A minibinder against a Rhodobacterales sulfotransferase family protein

The starting design was a helical minibinder of 82 residues, set against a sulfotransferase family protein from Rhodobacterales. No binding was measured, and every structure and effect described here came from computational prediction.

Target sequence: MSDLTVKLVNLGLPKTGTTTLAHALNEGGWRAADHKVRRVHCRTPGLGGTSIARQLYNGYFETGDPFAHLDGLYDALTEISMLNPSASLWPQCDYAMIKAMRLARPDMLFVATWRPSAEISDSMRRWGNLGQDRLPGGAIPGLPQGYGANDDQRIRWIEGHYAMLRDLFGEDPRFLELPVGAADARQRLSAHLRTDLPWWGRLNKNPETGTTGKKTKAGTARGAA

Starting design: MANERFLIPQNREAIDRLLEELAATPDEDLDGIEDAAEHFINAADGELSVAFFNYYMPHVAEGEDKREIILRFLRENGLAAQ

Structure prediction before any mutation:
């Protein structure tokens, strides 16, 4: 079993380049989780196949350490929220969870993948009715039920999230807001991690236009899970 | 019998993508089959997504084969290709 410990957490919202981040980290030799504990990494019943968001809350409420169930499995968490018809879990929007992560792991690095808020809102609107149906039905810190169905509401919530992160971390060098579309995004992330990442790019140029070619694994929209 | 409330272009595209993804996923790749179901929930409209989720999760809890559950849901709602 590896001695992996979680060393990097993405506090960005869905539709902000989380798939690109996960791919870049894995190409760089990290074991980065997406939104689930994968069975290839963990066959333990009740853990393999479960959501990262759920396991963060389980660790927190059971022990005070959100990462208690994830040690040995991953060294990075790139997509930590979960929204489906029966569950709405958003650790990156939950002030208490962010504080618990920082207290449990003082050397933890954080990144917040970011795009202009209008672009994030438009992606949420187009992705499987995320913005129209699922966000208003969710239980999301900072976005009460009944809100999030239009651009103005989503943008205000999105900007509030990143403003909260900026206020919480201030000038802390362990936090990086990462504009995923920036020409130097790879260099900024590499400097933050103190390792040279071999790849950074876009996996999905038009996620809402359907199939534009034969995409077998890139560009799936797992950010809304 | 096709469930007419689900017969919209968005859902047709979501169903086509689901069937392609399942066909490309080996039976032993449980994570891959679960990904296909999640992608479908995200791609379908709100009404079909909820109907599918409410059908799928209890049968998963009973230990049924996930591919079989997905395909049966499509057949029972008349959403499978001819």
């Amino acid at each position: 079993m590896s001695d992996l410990t979680v060393k990097l957490v993405n506090l960005g919202l869905p539709k902000t380049g989380t798939t690109t981040l996960a791919h870049a980290l894995n190409e760089g030799g990290w074991r980065a989780a997406d939104h689930k504990v994968r069975r290839v990494h963990c066959r333990t019943p009740g853990l393999g196949g479960t959501s990262i968001a759920r396991q963060l809350y389980n660790g927190y409420f059971e022990t005070g350490d959100p990462f208690a169930h994830l040690d040995g499995l991953y060294d990075a968490l790139t997509e930590i929220s979960m929204l489906n018809p029966s569950a709405s879990l958003w650790p990156q929007c939950d002030y208490a969870m962010i504080k618990a992560m920082r207290l449990a792991r003082p050397d933890m690095l954080f990144v917040a993948t970011w795009r202009p808020s209008a672009e994030i809102s438009d992606s949420m609107r187009r992705w499987g009715n995320l913005g129209q149906d699922r966000l208003p039905g969710g239980a999301i810190p900072g976005l009460p039920q009944g809100y999030g169905a239009n651009d103005d509401q989503r943008i205000r919530w999105i900007e509030g999230h990143y403003a909260m992160l900026r206020d919480l971390f201030g000038e802390d060098p362990r936090f990086l807001e990462l504009p995923v579309g920036a020409a130097d995004a790879r260099q900024r992330l590499s400097a933050h991690l103190r390792t040279d990442l071999p790849w950074w790019g876009r996996l999905n140029k038009n996620p809402e236009t359907g199939t534009t070619g034969k995409k077998t694994k890139a560009g799936t929209a797992r950010g809304a899970a | 019998m096709a469930n007419e409330r689900f017969l919209i272009p968005q859902n047709r595209e979501a169903i086509d993508r689901l069937l392609e993804e399942l066909a490309a996923t080996p039976d032993e790749d449980l994570d891959g089959i679960e990904d296909a179901a999640e992608h479908f929930i995200n791609a379908a409209d709100g009404e079909l997504s909820v109907a599918f989720f409410n059908y799928y999760m209890p049968h998963v809890a009973e230990g049924e084969d996930k591919r079989e559950i997905i395909l049966r849901f499509l057949r029972e709602n008349g959403l499978a290709a001819q």

The binder's second helix lay along a basic loop of the target. From this helix, Leu30, Asp31, Glu34, Asp35 and Glu38 met the target's His35, Lys36, Arg38 and Arg39, while Asn42 reached its Trp127 and Arg134. On the binder's third helix, Val50 and Phe53 rested against the target's Asn84 to Ser86 segment. Lys66, on the fourth helix, stood near the like charge of target Arg39. Each step below mutated the best design so far, called the template, and was judged against it.

1. Glu34 to Asp and Glu38 to Phe were made together on the second helix. Glu34 had formed salt bridges with the target's Lys36 and Arg39, and Glu38 a hydrogen bond with its His35. The variant's predicted grip was far looser than before, and it was set aside. No reliable pose emerged. A phenyl ring cannot replace a carboxylate as a hydrogen-bonding partner, which may explain the loss, although the mutations were not separated.

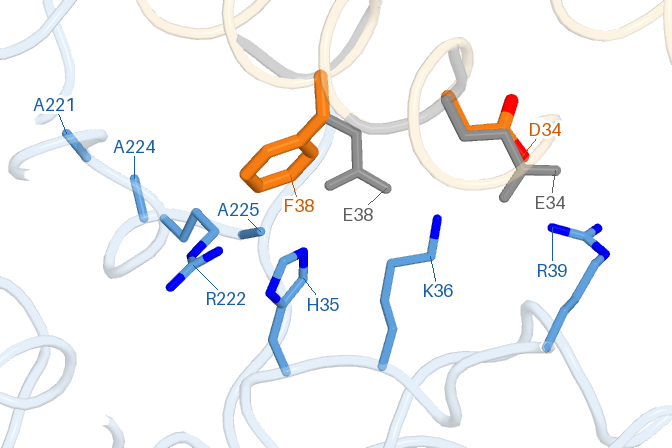
Glu34 to Asp and Glu38 to Phe, overlaid on the template's pose near target His35, Lys36 and Arg39, with old side chains gray, new ones orange and target residues blue. These views use one predicted model apiece and draw its polar contacts as dashes; the description keeps to bonds found in a majority of the models.

2. Glu34 to Gln was paired with Asn42 to Tyr. Glu34 had bridged to the target's Lys36 and Arg39, while Asn42 had lain against its Trp127 and hydrogen-bonded to Arg134. Adding these mutations was expected to make binding much weaker, and neither was kept. The model could not place the binder with confidence. Removing the charge at 34, crowding position 42 with a ring, or both could have been responsible.

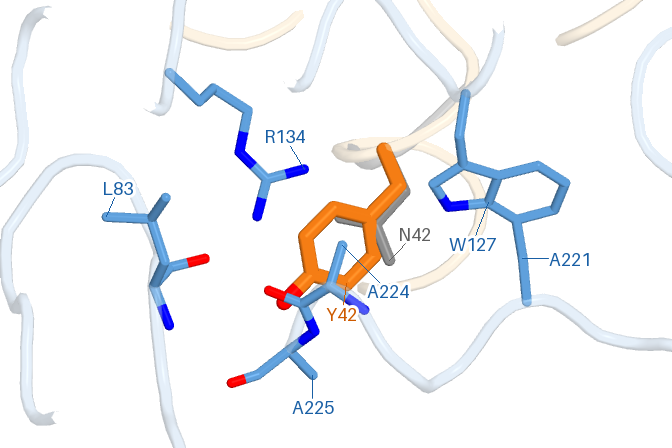
Asn42 to Tyr, overlaid on the template's pose near target Trp127 and Arg134.

3. Asp31 to Glu was tried alone. The aspartate had nestled against the target's Arg38 and Arg39, making both a salt bridge and a backbone hydrogen bond with the latter. The binder bearing Glu31 was predicted to stick far worse than the template, and was dropped. Its pose was uncertain. Because the charge was preserved, the likely fault was length: an extra methylene would move the carboxylate away from a closely fitted site.

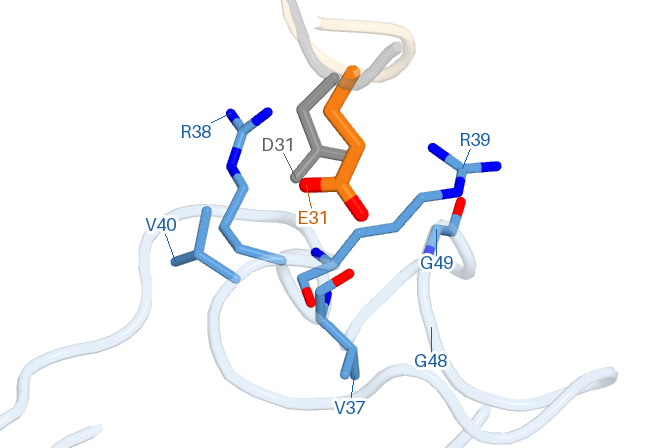
Asp31 to Glu, overlaid on the template's pose near target Arg38, Arg39 and Val40.

4. Gln10 to Arg, on the first helix, accompanied Ala43 to Ser, on the second. Both old residues had grazed the target's Gly128, and Gln10 also its Asn129. Following these mutations, the target was predicted to be bound about as well as by the template, which stayed in place. Arg10 settled against Asn129, and Ser43 still only brushed Gly128. Such peripheral contacts apparently added little.

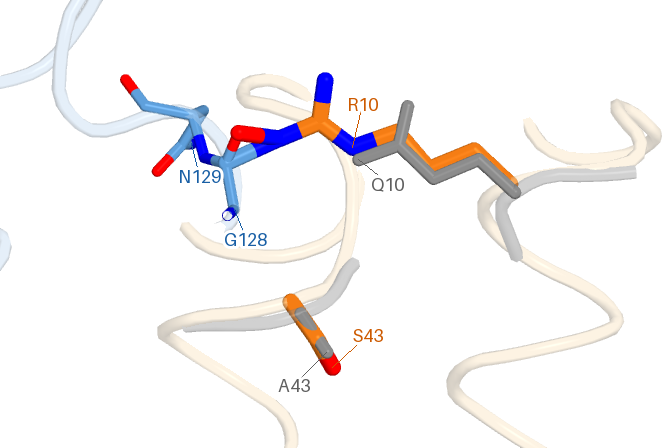
Gln10 to Arg and Ala43 to Ser beside target Gly128 and Asn129.

5. Glu34 to Asp was combined with Gly46 to Pro, on the third helix. Glu34 had paired with the target's Lys36 and Arg39, whereas Gly46 had scarcely reached its Asn129 and Asp133. The modelled interaction was essentially unaffected, and the template stood. Asp34 held Arg39 but released Lys36, while Pro46 leaned on Asp133, so a small loss and gain may have cancelled. The tolerance of Asp34 also pointed to Phe38 as the likelier cause in step 1.

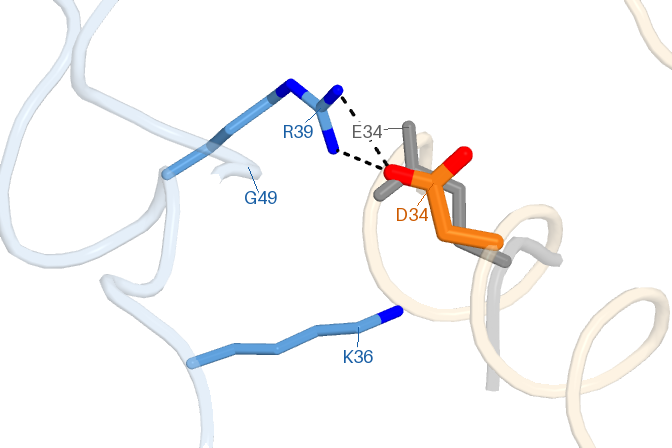
Glu34 to Asp beside target Lys36 and Arg39.

6. Val50 to Lys and Phe53 to His altered the third helix. Val50 had rested on the target's Pro85, and Phe53 on its Asn84, Pro85 and Ser86. The variant's computed grip was tighter than before, and it became the template. Lys50 only skimmed Pro85, but His53 lay against Pro85 and Ser86 and hydrogen-bonded to the serine. Elsewhere, binder Ile41 gained contact with Pro85 and a backbone hydrogen bond to target Asn129, and Asn42 shifted its packing from Trp127 to Arg134. A ring able to hydrogen-bond plausibly suited this partly polar patch, though the credit belonged to the pair.

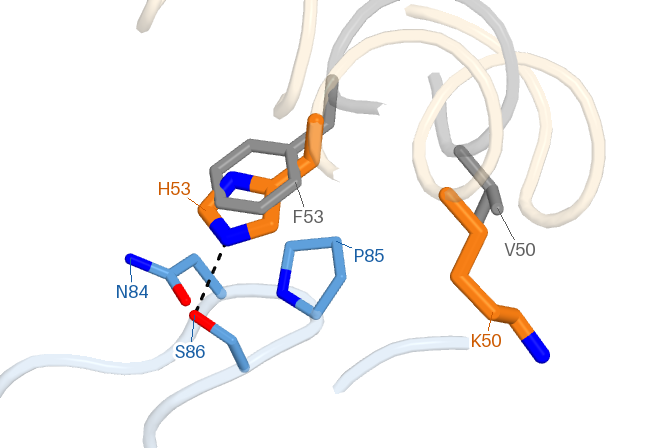
Val50 to Lys and Phe53 to His beside target Asn84, Pro85 and Ser86.

7. Pro58 to Leu changed a third-helix residue that had no steady contact with the target. Adding this mutation was predicted to make binding tighter, and it was carried forward. Leu58 made no lasting contact either, so the interface offered no explanation. Leucine favors helices more than proline does and may have steadied the binder's fold.

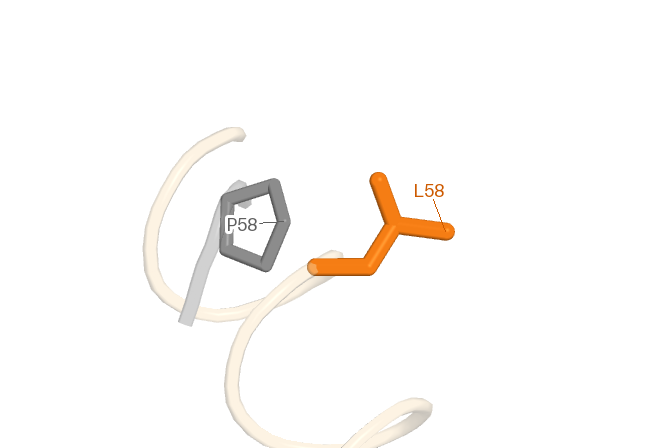
Pro58 to Leu, with no target residue close enough to be drawn.

8. Leu30 to Glu, Glu34 to Asp, Ser49 to Ala and Lys66 to Met were introduced together. Leu30 had lain against the target's Arg39, with Lys66 holding a like charge nearby. Glu34 had bridged to Lys36 and Arg39, and Ser49 had grazed Pro85 and Asn129. The binder bearing this set was predicted to stick better than the template, and replaced it. Glu30 kept the contact with Arg39 and added a salt bridge to target Arg43. Asp34 retained its ionic partners and, like Met66, packed against Arg39, while Ala49 remained marginal. Binder Asp31 gained a hydrogen bond to the backbone of target Val40, and Asn42 lost its packing on Arg134. Adding an acid and removing a repelling lysine probably suited the basic loop, but no mutation was isolated.

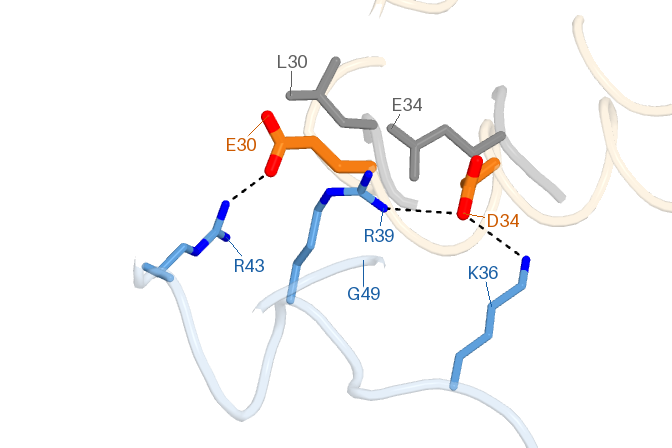
Leu30 to Glu and Glu34 to Asp beside target Lys36, Arg39 and Arg43.

9. The mutations were Asp35 to Arg, Glu38 to His, Gly46 to Ser and Lys50 to Leu. In the template, Asp35 bridged to the target's Lys36 and Arg38, and Glu38 engaged its His35 and Lys36. Gly46 had no steady partner, and Lys50 brushed Pro85. Following these changes, the target was expected to be bound far worse, so they were discarded. No dependable pose was found. Losing both acids and setting an arginine against basic residues probably undid the charge match.

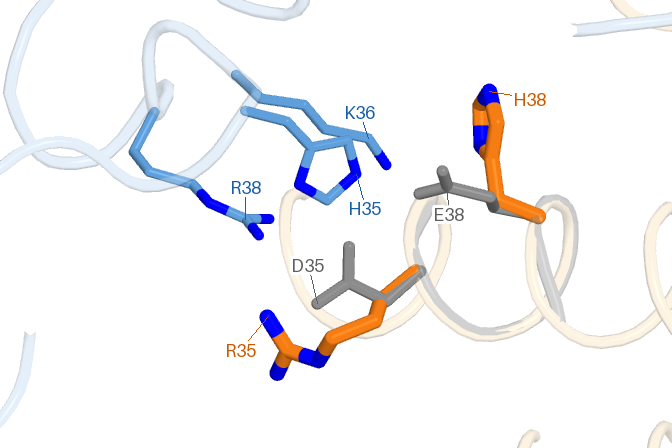
Asp35 to Arg and Glu38 to His, overlaid on the template's pose near target His35, Lys36 and Arg38.

10. Asp34 to Asn and Asp35 to Arg came with Asp45 to Ser and Met66 to Ile. Asp34 and Asp35 had between them paired with the target's Lys36, Arg38 and Arg39. Asp45, in a loop, had skimmed Asn129, and Met66 had rested on Arg39. The predicted interaction suffered greatly, and the template was retained. The binder's placement was doubtful. Neutralizing one central charge and reversing its neighbor seemed the likeliest cause.

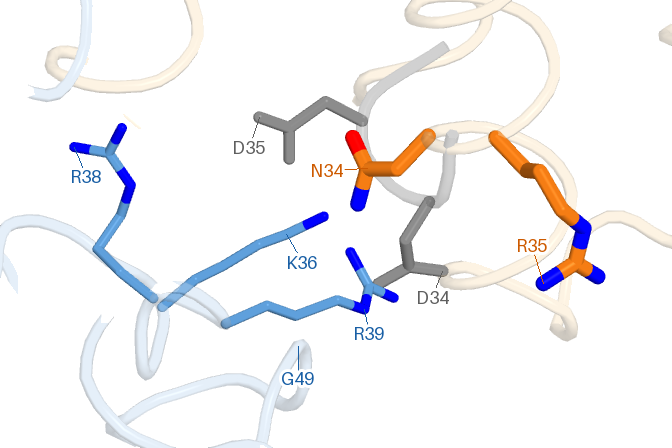
Asp34 to Asn and Asp35 to Arg near target Lys36, Arg38 and Arg39.

11. Asp35 to Gln was joined by Ala49 to Gln. Asp35 had bridged to the target's Lys36 and Arg38, while Ala49 had lightly touched its Pro85, Asn129 and Arg134. The variant's modelled grip was much looser than before, and it was not kept. It had no trustworthy pose. An amide at 35 cannot form salt bridges, and the larger side chain at 49 may also have lacked room.

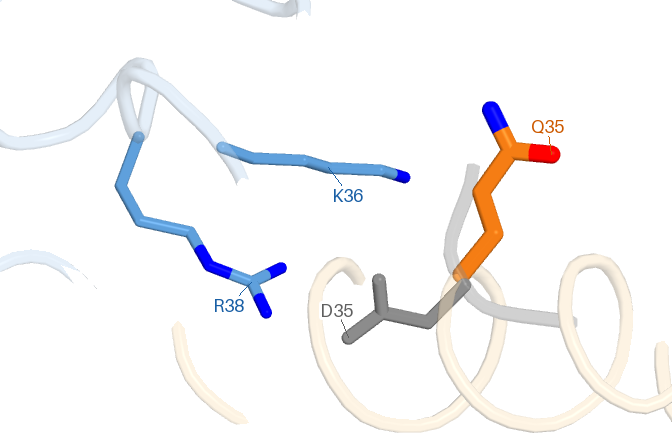
Asp35 to Gln near target Lys36 and Arg38.

12. Asp31 to Glu was paired with His53 to Met. Asp31 had held the target's Arg38 and Arg39 and the backbone of Arg39 and Val40. His53 had covered Asn84 to Ser86, hydrogen-bonding to the serine. Adding these mutations was predicted to make binding far weaker, and both were dropped. The pose was unresolved. Methionine would forfeit the bond to Ser86, but step 3 suggested that Glu31 could account for the loss by itself.

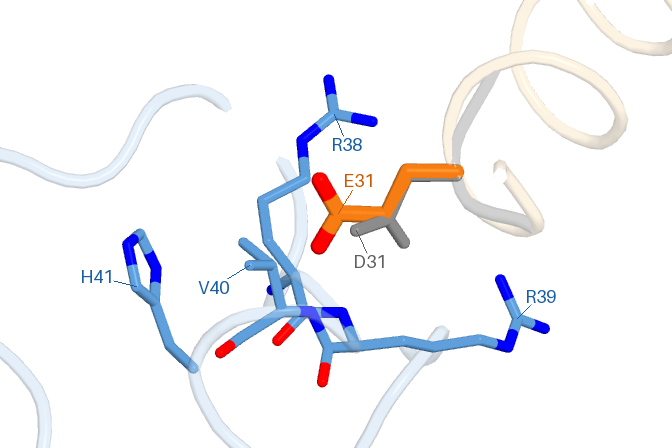
Asp31 to Glu, overlaid on the template's pose near target Arg38, Arg39 and Val40.

13. Asp31 to Glu was then made alone, at the same contacts with target Arg38, Arg39 and Val40. The binder bearing it was computed to stick far worse than the template, which was kept. Again no convincing pose formed. The additional contacts gained since step 3 had not rescued the longer acid, supporting the inference that backbone hydrogen bonds here demanded aspartate's exact reach.

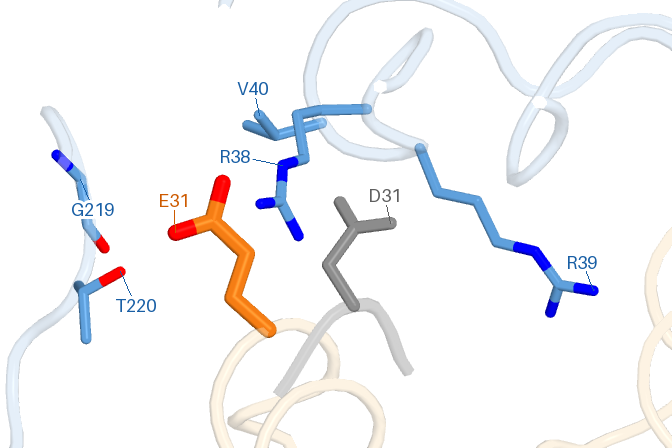
Asp31 to Glu near target Arg38, Arg39 and Val40.

14. Glu30 to Gln, Glu38 to Ile, Ala44 to Gln and Ala49 to Arg were combined. Glu30 had engaged the target's Arg39 and Arg43, and Glu38 its His35 and Lys36. The backbone of Ala44, in a loop, had hydrogen-bonded to Asn129, and Ala49 had grazed Pro85, Asn129 and Arg134. Following these mutations, the target was predicted to be bound much worse, and none was adopted. The model settled on no firm arrangement. The lost acids, or an arginine brought near Arg134, could have been to blame.

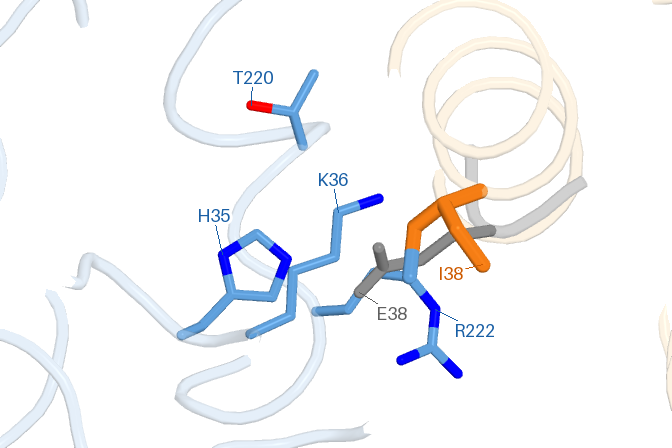
Glu38 to Ile near target His35 and Lys36.

15. Asp34 to Ser, Asp35 to Glu, Glu38 to Ser and His53 to Gly were made together. The acids had spanned the target's His35, Lys36, Arg38 and Arg39, and His53 had lain over Asn84 to Ser86. The computed interaction suffered severely, leaving the template unchanged. No pose was credible. Short, neutral serines and a glycine probably stripped contacts from both patches at once.

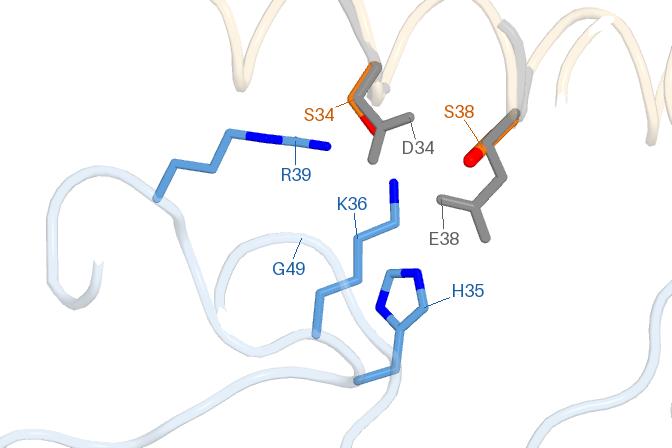
Asp34 to Ser and Glu38 to Ser, overlaid on the template's pose near target His35, Lys36 and Arg39.

16. Asp35 to Glu was paired with Glu38 to Lys. Both old acids had formed salt bridges with the target's Lys36, with Asp35 also reaching Arg38 and Glu38 reaching His35. The variant's predicted grip was far looser than before, and it was set aside. Its position on the target was uncertain. Lys38 would be expected to repel Lys36, and whether Glu35 alone was tolerable remained unknown.

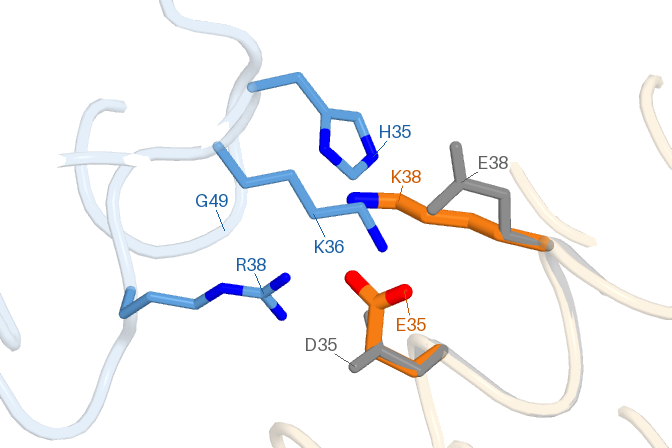
Asp35 to Glu and Glu38 to Lys, overlaid on the template's pose near target His35, Lys36 and Arg38.

17. Gln10 to Arg and Gly46 to Pro changed residues that had no steady target contact in this template. Adding them was expected to make binding tighter, and the variant became the template. Pro46 packed against target Asp133, and Arg10 lightly touched Asn129 and Asp133. Proline may have stiffened the start of the third helix, while arginine offered a complementary charge near the aspartate. Each had appeared in a neutral pair, in steps 4 and 5, so the benefit may have depended on their combination or on the intervening changes.

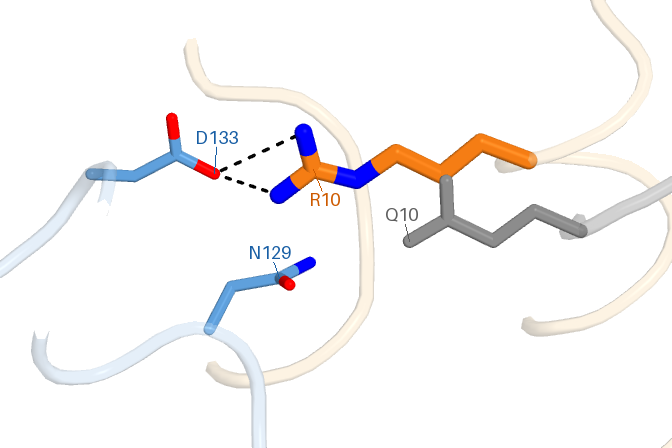
Gln10 to Arg beside target Asn129 and Asp133.

18. Asp35 to Ser, Glu38 to Gln, Asn42 to Gln and Pro46 to Ala were combined. The acids had held the target's His35, Lys36 and Arg38, Asn42 had hydrogen-bonded to its Arg134, and Pro46 had rested on Asp133. The binder bearing these mutations was predicted to stick far worse than the template, and was discarded. It could not be placed reliably. Loss of charge at 35 and 38 was a probable cause, though the other mutations may have contributed.

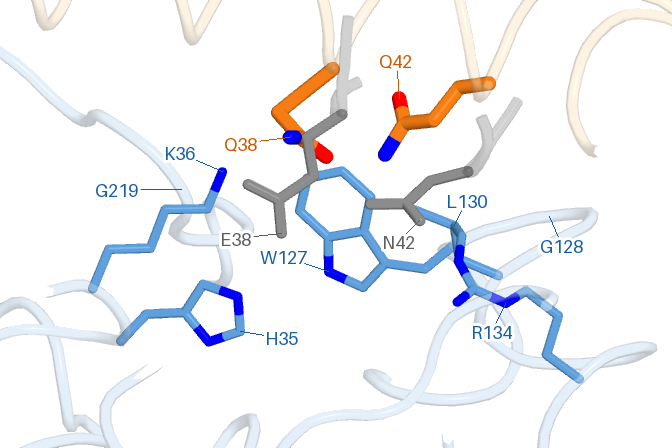
Glu38 to Gln and Asn42 to Gln near target His35, Lys36, Trp127 and Arg134.

The best design was the template from step 17, which carried the mutations of steps 6, 7, 8 and 17. It was predicted to bind far better than the starting design, through a confidently modelled interface.

Final design: MANERFLIPRNREAIDRLLEELAATPDEDEDGIDDAAEHFINAADPELAKAFHNYYMLHVAEGEDMREIILRFLRENGLAAQ

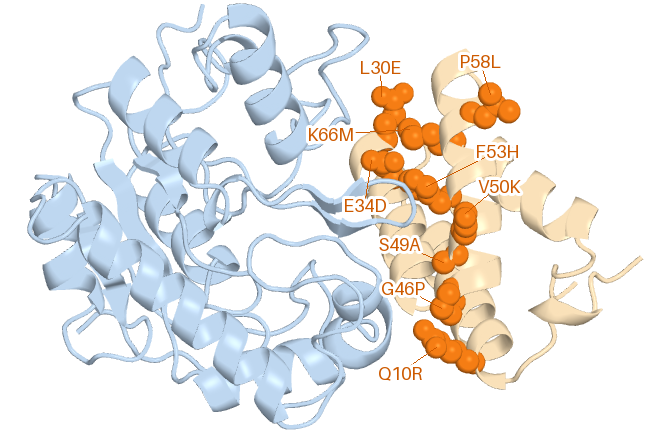
The whole final complex, with the target pale blue, the binder pale orange and side chains differing from the start as orange spheres.

The predictions favored, above all, an acidic face on the binder's second helix. Glu30, Asp31, Asp34, Asp35 and Glu38 together met the target's His35, Lys36, Arg38, Arg39 and Arg43, with neutral Met66 alongside Arg39. Position 31 called specifically for aspartate, whereas 34 accepted either acid. On the other side of the interface, the favored design placed Ile41 and Lys50 against target Pro85, a hydrogen-bonding histidine at 53 against Ser86, Asn42 by Arg134, and Pro46 with Arg10 near Asp133. Away from the interface, leucine was preferred to proline at 58.

The predictions argued against lengthening Asp31 and against neutral or positive side chains at 34, 35 and 38. Larger residues at 42 and 49 also appeared only in variants with much weaker predicted binding. Apart from Asp31, these cautions rested on combined mutations, so they supported preserving the acidic face as a whole more firmly than any single choice within it.